The surface this nanobody has to grip is a patchwork. The target, a DUF982 domain-containing protein from Rhizobiaceae, offers a loop near its N-terminus (roughly M1 to A13) with exposed backbone and greasy side chains such as F10 and V12. Beside it lie helices that mix leucines (L57, L60, L63) with acids (E34, E35) and arginines (R56, R61, R66). A binder must cover the grease while putting the right charge opposite each charged residue.

Target: MSTLVIESDFTVAWKVPVQVRVGRGFVESVRGPEEGLQYLSYRWPVTSGTCYDEARLKCLRALQKRFPCEAARDAFILAAQEARMLAS

Starting nanobody: EVQLVESGGGLVQPGGSLRLSCAASGSTISNYLVAWYRQAPGKGRELVAGIDFKDNTDYADSVKGRFTISRDNAKNTLYLQMNSLRPEDTAVYYCAFYKFIPSRRTVRLYWGQGTLVTVSS

The nanobody is numbered sequentially along the chain shown. Its CDR3 lies along the target's N-terminal loop, pairing backbone to backbone, while CDR1 and CDR2 face the helices. Every structure and binding outcome here is a computed estimate, and only experiments could confirm it. Each design is compared with the best one so far, the parent sequence, and its substitutions carry forward only if it ranks higher.

## D52N in CDR2

D52N swaps an acid for its neutral amide, and it is predicted to diminish binding greatly. In the parent, the binder's D52 forms a salt bridge with the target's R56. The variant has no reliable modelled interface, so its new contacts can't be read. Asparagine carries no charge to pair with an arginine, which may be the cause. D52 stays.

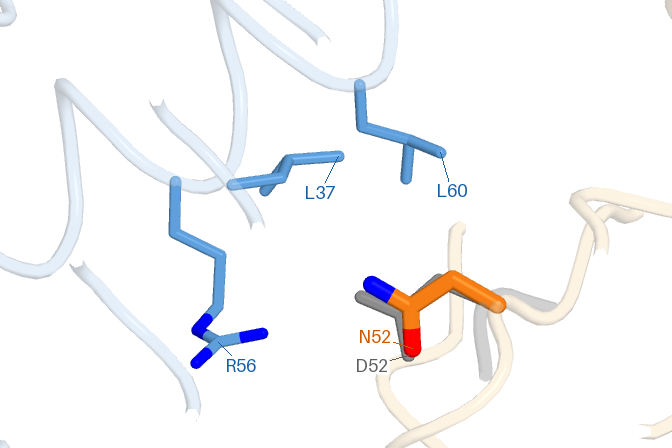
D52N near target residues L37, R56 and L60, with the old side chain gray, the new one orange and the target blue, the variant being overlaid on the parent's pose. Each close-up shows one of several predicted models, with close polar atoms joined by dashes; the text follows the consensus of the predictions, so the two can differ.

## Y98F in CDR3

Y98F removes only a hydroxyl, and the design ranks about level with the parent. The tyrosine rests against the target's Q64, and phenylalanine does the same. The aromatic ring probably supplies most of what this position offers here. With no gain, Y98 is kept.

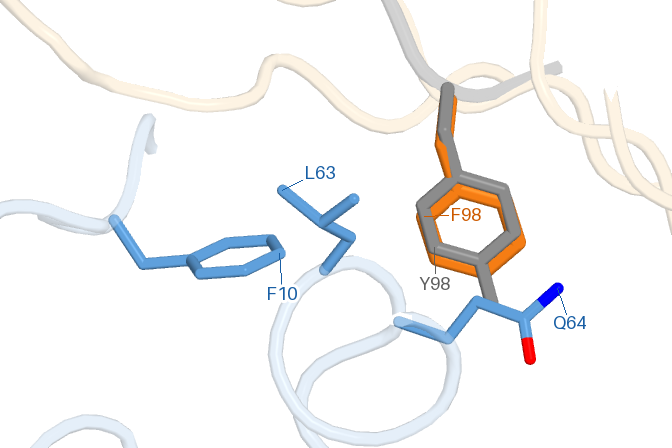
Y98F beside target residues F10, L63 and Q64.

## R105N in CDR3

In this design R105N replaces a long, charged side chain with a short, neutral one, and predicted binding hardly moves. R105 has a salt bridge with the target's E35 but also sits close to R31, a like charge. N105 keeps the backbone hydrogen bond to V12 and contact with A13, and loses the rest. Perhaps the lost attraction and the relieved repulsion roughly cancel. The parent sequence is unchanged.

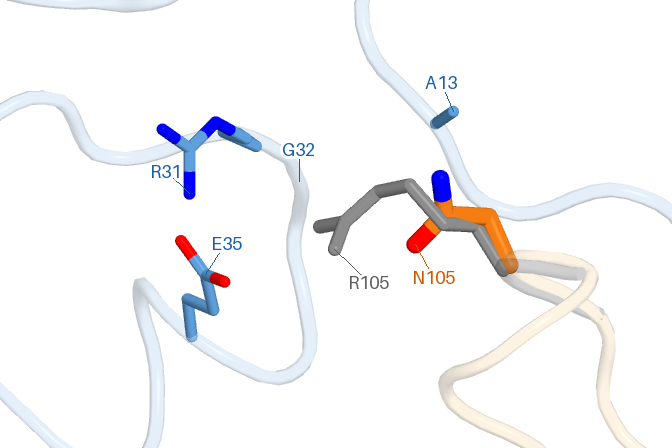
R105N near target residues A13, R31, G32 and E35.

## F53H in CDR2

F53H trades a greasy ring for a more polar one, with no real change in rank. F53 lies against L37, Q38, S41 and Y42 on a target helix, whereas H53 makes only slight contact with Q38 and Y42. Nearby, the binder's N56 gains a hydrogen bond to the target's R56, which may offset the loss. F53 remains.

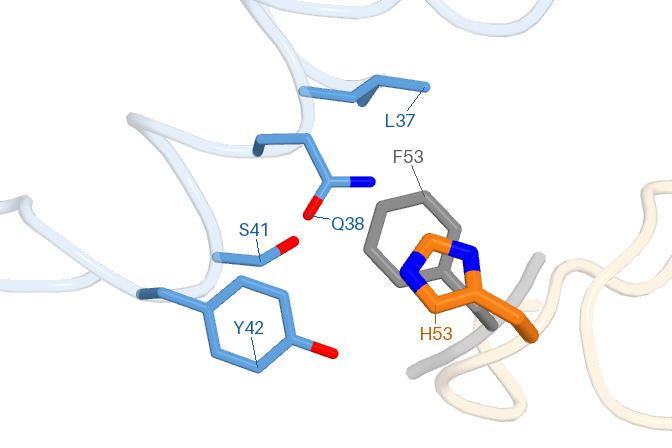
F53H facing target residues L37, Q38, S41 and Y42.

## F100N + R105L in CDR3

Two substitutions arrive together: F100N, from aromatic to polar, and R105L, from charged to greasy. The pair is predicted to weaken binding severely. F100 had covered V12 and E34 on the target, and R105 had reached E35 and R31. The variant gives no dependable interface to inspect. Losing the hydrophobic ring over V12 is a plausible factor, but the two effects can't be separated. Neither is carried forward.

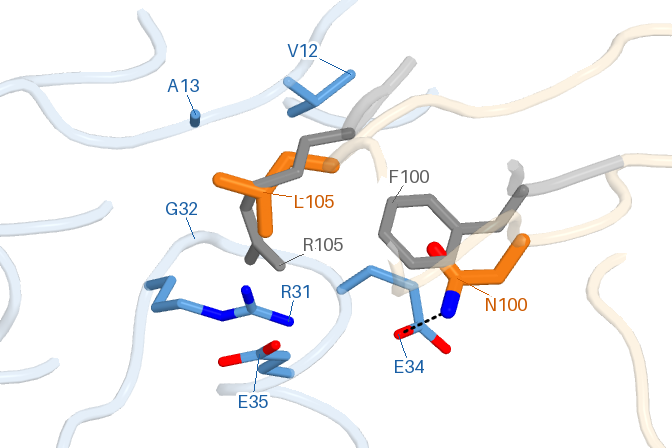
F100N and R105L near target residues V12, A13, R31, G32, E34 and E35.

## Y98D in CDR3

Y98D puts a negative charge where an aromatic ring had been, and the design ranks far lower. The parent's Y98 contacts the target's Q64, with F10 and L63 in the neighborhood. No trustworthy pose emerges for the aspartate. A small charged group is likely a poor substitute for a ring in such partly greasy surroundings, whereas phenylalanine was tolerated. Y98 stays.

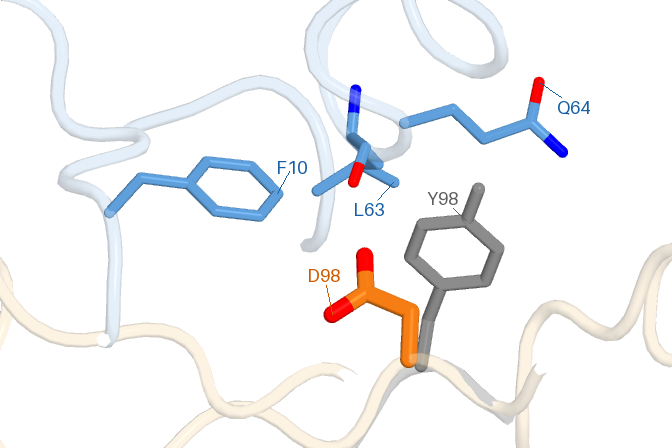
Y98D near target residues F10, L63 and Q64, overlaid on the parent's pose.

## V107L in CDR3

V107L makes a greasy side chain slightly larger, yet the predicted loss of binding is large. V107 sits mid-loop, touching the target's F10 and V12 and sharing a backbone hydrogen bond with F10. The model can't place the leucine version with confidence, so what happens to those contacts is unknown. The extra bulk may not fit. Valine is retained.

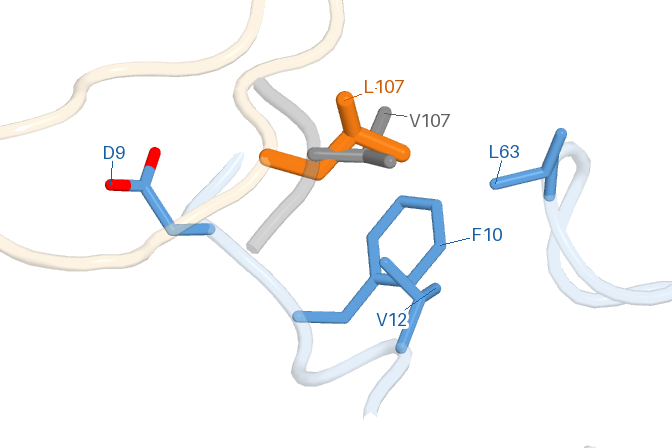
V107L near target residues D9, F10, V12 and L63, overlaid on the parent's pose.

## R105I in CDR3

R105I exchanges the charged arginine for a branched, greasy residue, and the ranking is essentially level. I105 keeps the backbone hydrogen bond to the target's V12 and touches V12, A13 and R31, but it can't form the salt bridge with E35. As with asparagine, giving up that attraction while easing the clash of charges with R31 may come out even. R105 holds its place.

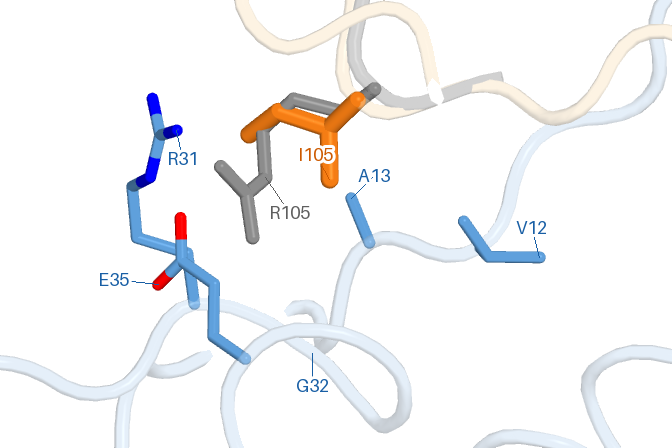
R105I near target residues V12, A13, R31, G32 and E35.

## L109V in CDR3

L109V trims a greasy side chain, and this design is predicted to boost binding. L109 contacts the target's E7 and shares a backbone hydrogen bond with it. V109 still touches E7, but that hydrogen bond no longer appears. The listed contacts therefore don't explain the gain, though a smaller side chain may simply sit better here. V109 joins the parent sequence.

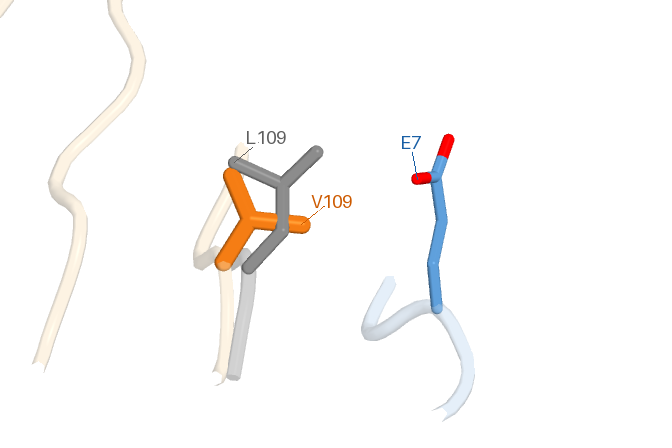
L109V beside target residue E7.

## V109W in CDR3

V109W goes the other way in size, placing a large aromatic at the position just changed. It ranks far lower than the parent. Tryptophan regains the backbone hydrogen bond with the target's E7 and reaches F10 and K65, so it gains contacts and still loses out. Its bulk may be hard to accommodate. V109 stays.

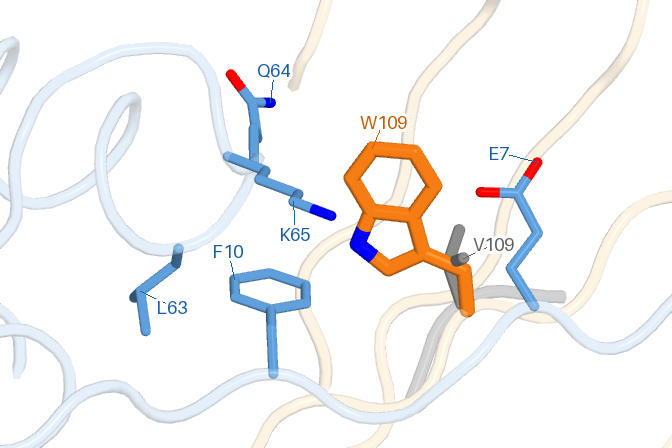
V109W near target residues E7, F10, L63, Q64 and K65.

## R105Y in CDR3

R105Y replaces arginine with an uncharged aromatic that can still hydrogen bond, and predicted binding improves. In the current parent, R105 touches A13 and sits near the like-charged R31, with no salt bridge to E35. Y105 keeps the backbone bond to V12, touches A13, R31 and E35, and hydrogen bonds to both R31 and E35. Tyrosine probably suits this mixed-charge spot because it is polar without being charged. Y105 is carried forward.

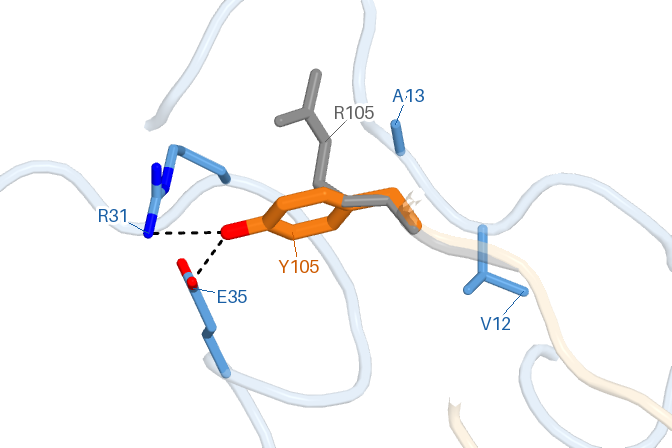
R105Y among target residues V12, A13, R31 and E35.

## Y98F on the updated parent

Y98F returns, now alongside V109 and Y105, and this time the design ranks lower. As before, both tyrosine and phenylalanine rest on the target's Q64, so the contacts don't show why the hydroxyl matters more in this setting. Y98 is kept.

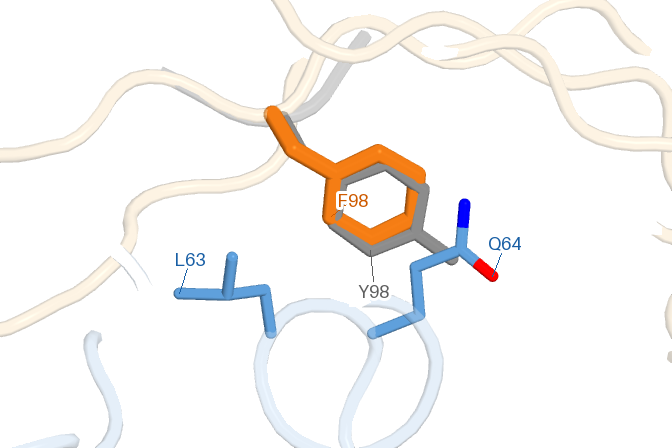
Y98F near target residues L63 and Q64.

## Y98F + Y105G in CDR3

Y98F is joined by Y105G, which strips the side chain from position 105. The pair is predicted to diminish binding sharply. G105 keeps the backbone bond to the target's V12 but loses every contact with A13, R31 and E35. Elsewhere, the binder's Y37 and W111 let go of R66 and E7. Y98F alone cost less on this same parent, so losing the Y105 side chain probably adds to the damage. Both tyrosines remain.

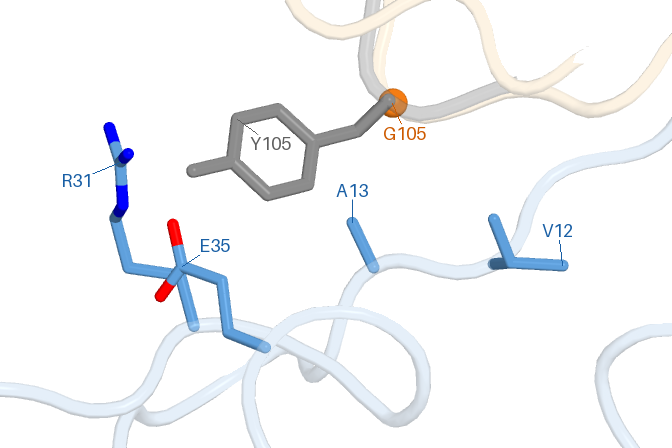
Y105G near target residues V12, A13, R31 and E35.

## D58I in CDR2

D58I turns an acid into a greasy residue, and the design falls far down the ranking. The parent's D58 forms salt bridges with the target's R61 and R66 and touches L57. I58 touches only L60. Isoleucine can't pair with two arginines, which likely accounts for much of the loss. D58 stays.

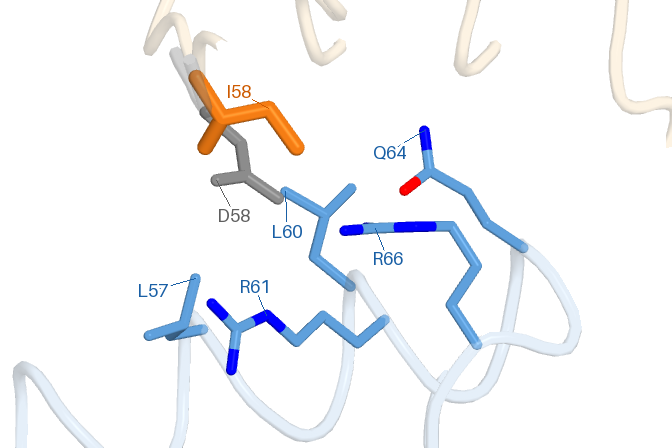
D58I near target residues L57, L60, R61, Q64 and R66.

## L33V + P102R in CDR1 and CDR3

This design combines L33V, a small trim in CDR1, with P102R, a new positive charge in CDR3. Together they are predicted to boost binding. V33 still covers L60 and L63 on the target and adds Q64. P102 had no steady contact, while R102 forms salt bridges with E34 and E35. Opposite charges meeting may help, but the gain belongs to the pair. Both enter the parent sequence.

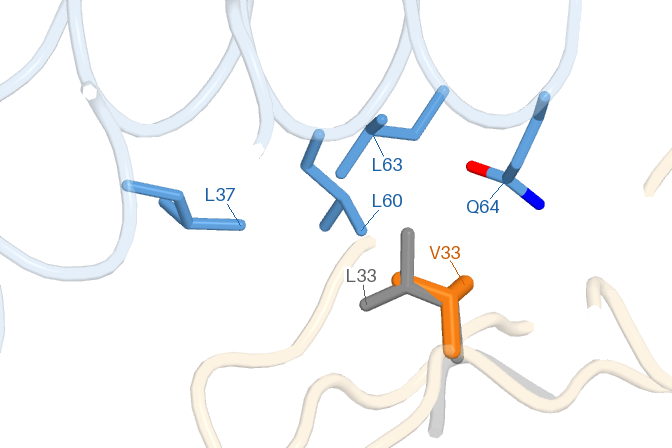
L33V near target residues L37, L60, L63 and Q64.

## D52Q + T106S in CDR2 and CDR3

D52Q lengthens and neutralizes an acid, while T106S removes a methyl group. The combination ranks lower. In this parent D52 has only faint contact with the target, without its earlier salt bridge; Q52 settles on L60. T106 touches F10, and S106 makes just slight contact with F10, T11 and V12. The lost methyl may weaken the grip on F10, though the design can't say which substitution costs more. Neither is kept.

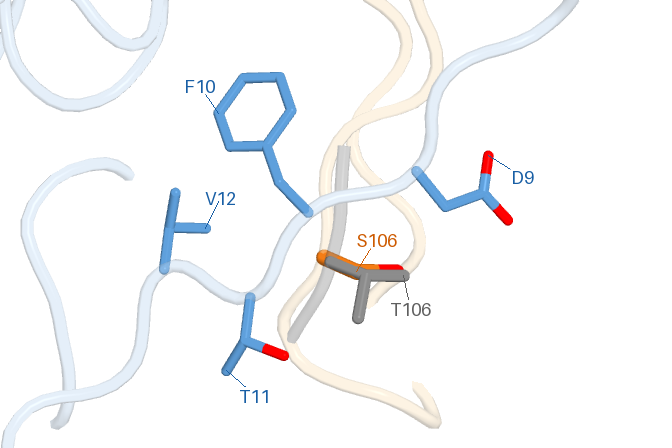
T106S near target residues D9, F10, T11 and V12.

## R102G in CDR3

R102G removes the recently added arginine side chain, and predicted binding drops steeply. Both salt bridges, to the target's E34 and E35, disappear, and G102 has no steady contact. The loop also shifts its contacts: F100 trades V12 for L63, and T106 leaves F10. Losing a positive charge opposite two acids is a likely contributor. R102 stays.

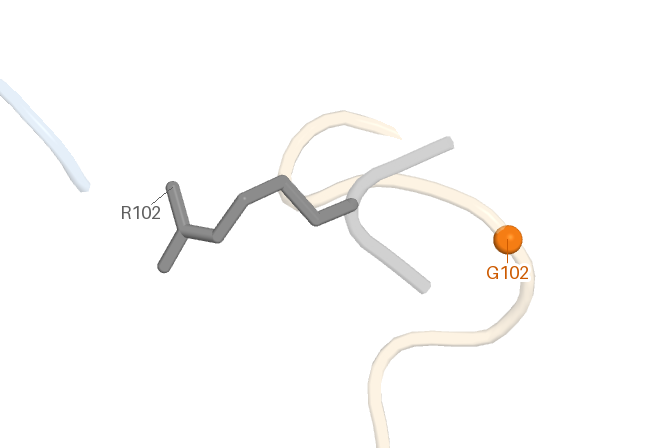
R102G, with the parent binder overlaid on the new pose and no target residue close enough to be drawn.

## V107F in CDR3

V107F enlarges the valine that pairs with F10, this time to an aromatic, and the design ranks far lower. F107 keeps the backbone bond and the contacts with F10 and V12, and adds E34 and L63. Yet V33 loses L63, F100 loses V12, and R102 loses its salt bridge with E35. The larger ring may push its neighbors out of place. V107 remains.

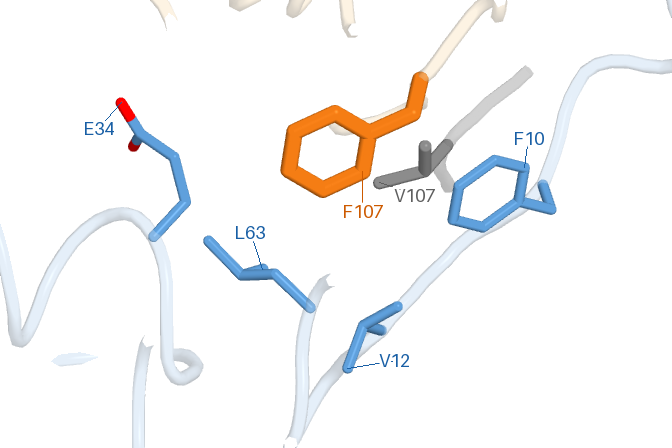
V107F near target residues F10, V12, E34 and L63.

## What this target wants from a binder

The best design carries L33V, P102R, R105Y and L109V, and it is predicted to bind far better than the starting nanobody.

Final nanobody: EVQLVESGGGLVQPGGSLRLSCAASGSTISNYVVAWYRQAPGKGRELVAGIDFKDNTDYADSVKGRFTISRDNAKNTLYLQMNSLRPEDTAVYYCAFYKFIRSRYTVRVYWGQGTLVTVSS

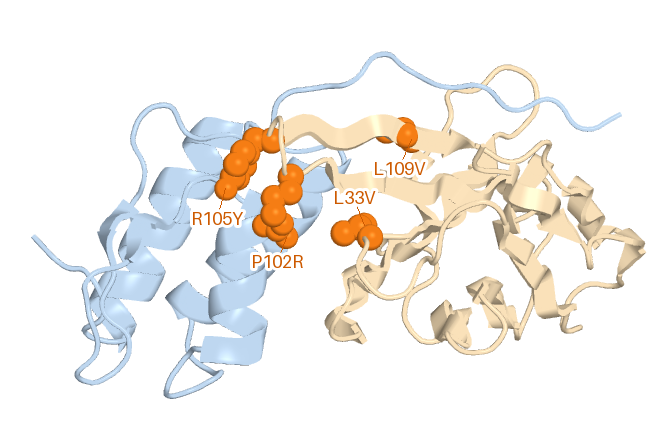
The whole final complex, with the target pale blue, the binder pale orange and the side chains that differ from the start shown as orange spheres.

The predictions favor matching charge to charge. Against the target's R61 and R66, position 58 wants an acid, and a greasy replacement fares badly. Position 52 also favors aspartate, though its salt bridge with R56 isn't always present and glutamine was tried only alongside T106S. Opposite E34 and E35, an arginine at 102 is favored over glycine; its advantage over proline was seen only together with L33V.

Along the target's N-terminal loop, size matters. Position 107 favors valine over leucine or phenylalanine, and position 109 favors valine over leucine or tryptophan. More contacts did not rescue the bulkier choices.

Position 105, between R31 and E35, favors tyrosine: polar, aromatic and uncharged. Arginine, asparagine and isoleucine ranked about level with one another, and glycine looks costly, though it was tested only with Y98F. Position 98 wants an aromatic ring, preferably tyrosine, and not an acid. F100 probably helps cover V12, but its only replacement came paired with another. F53 seems more forgiving, since histidine made little difference.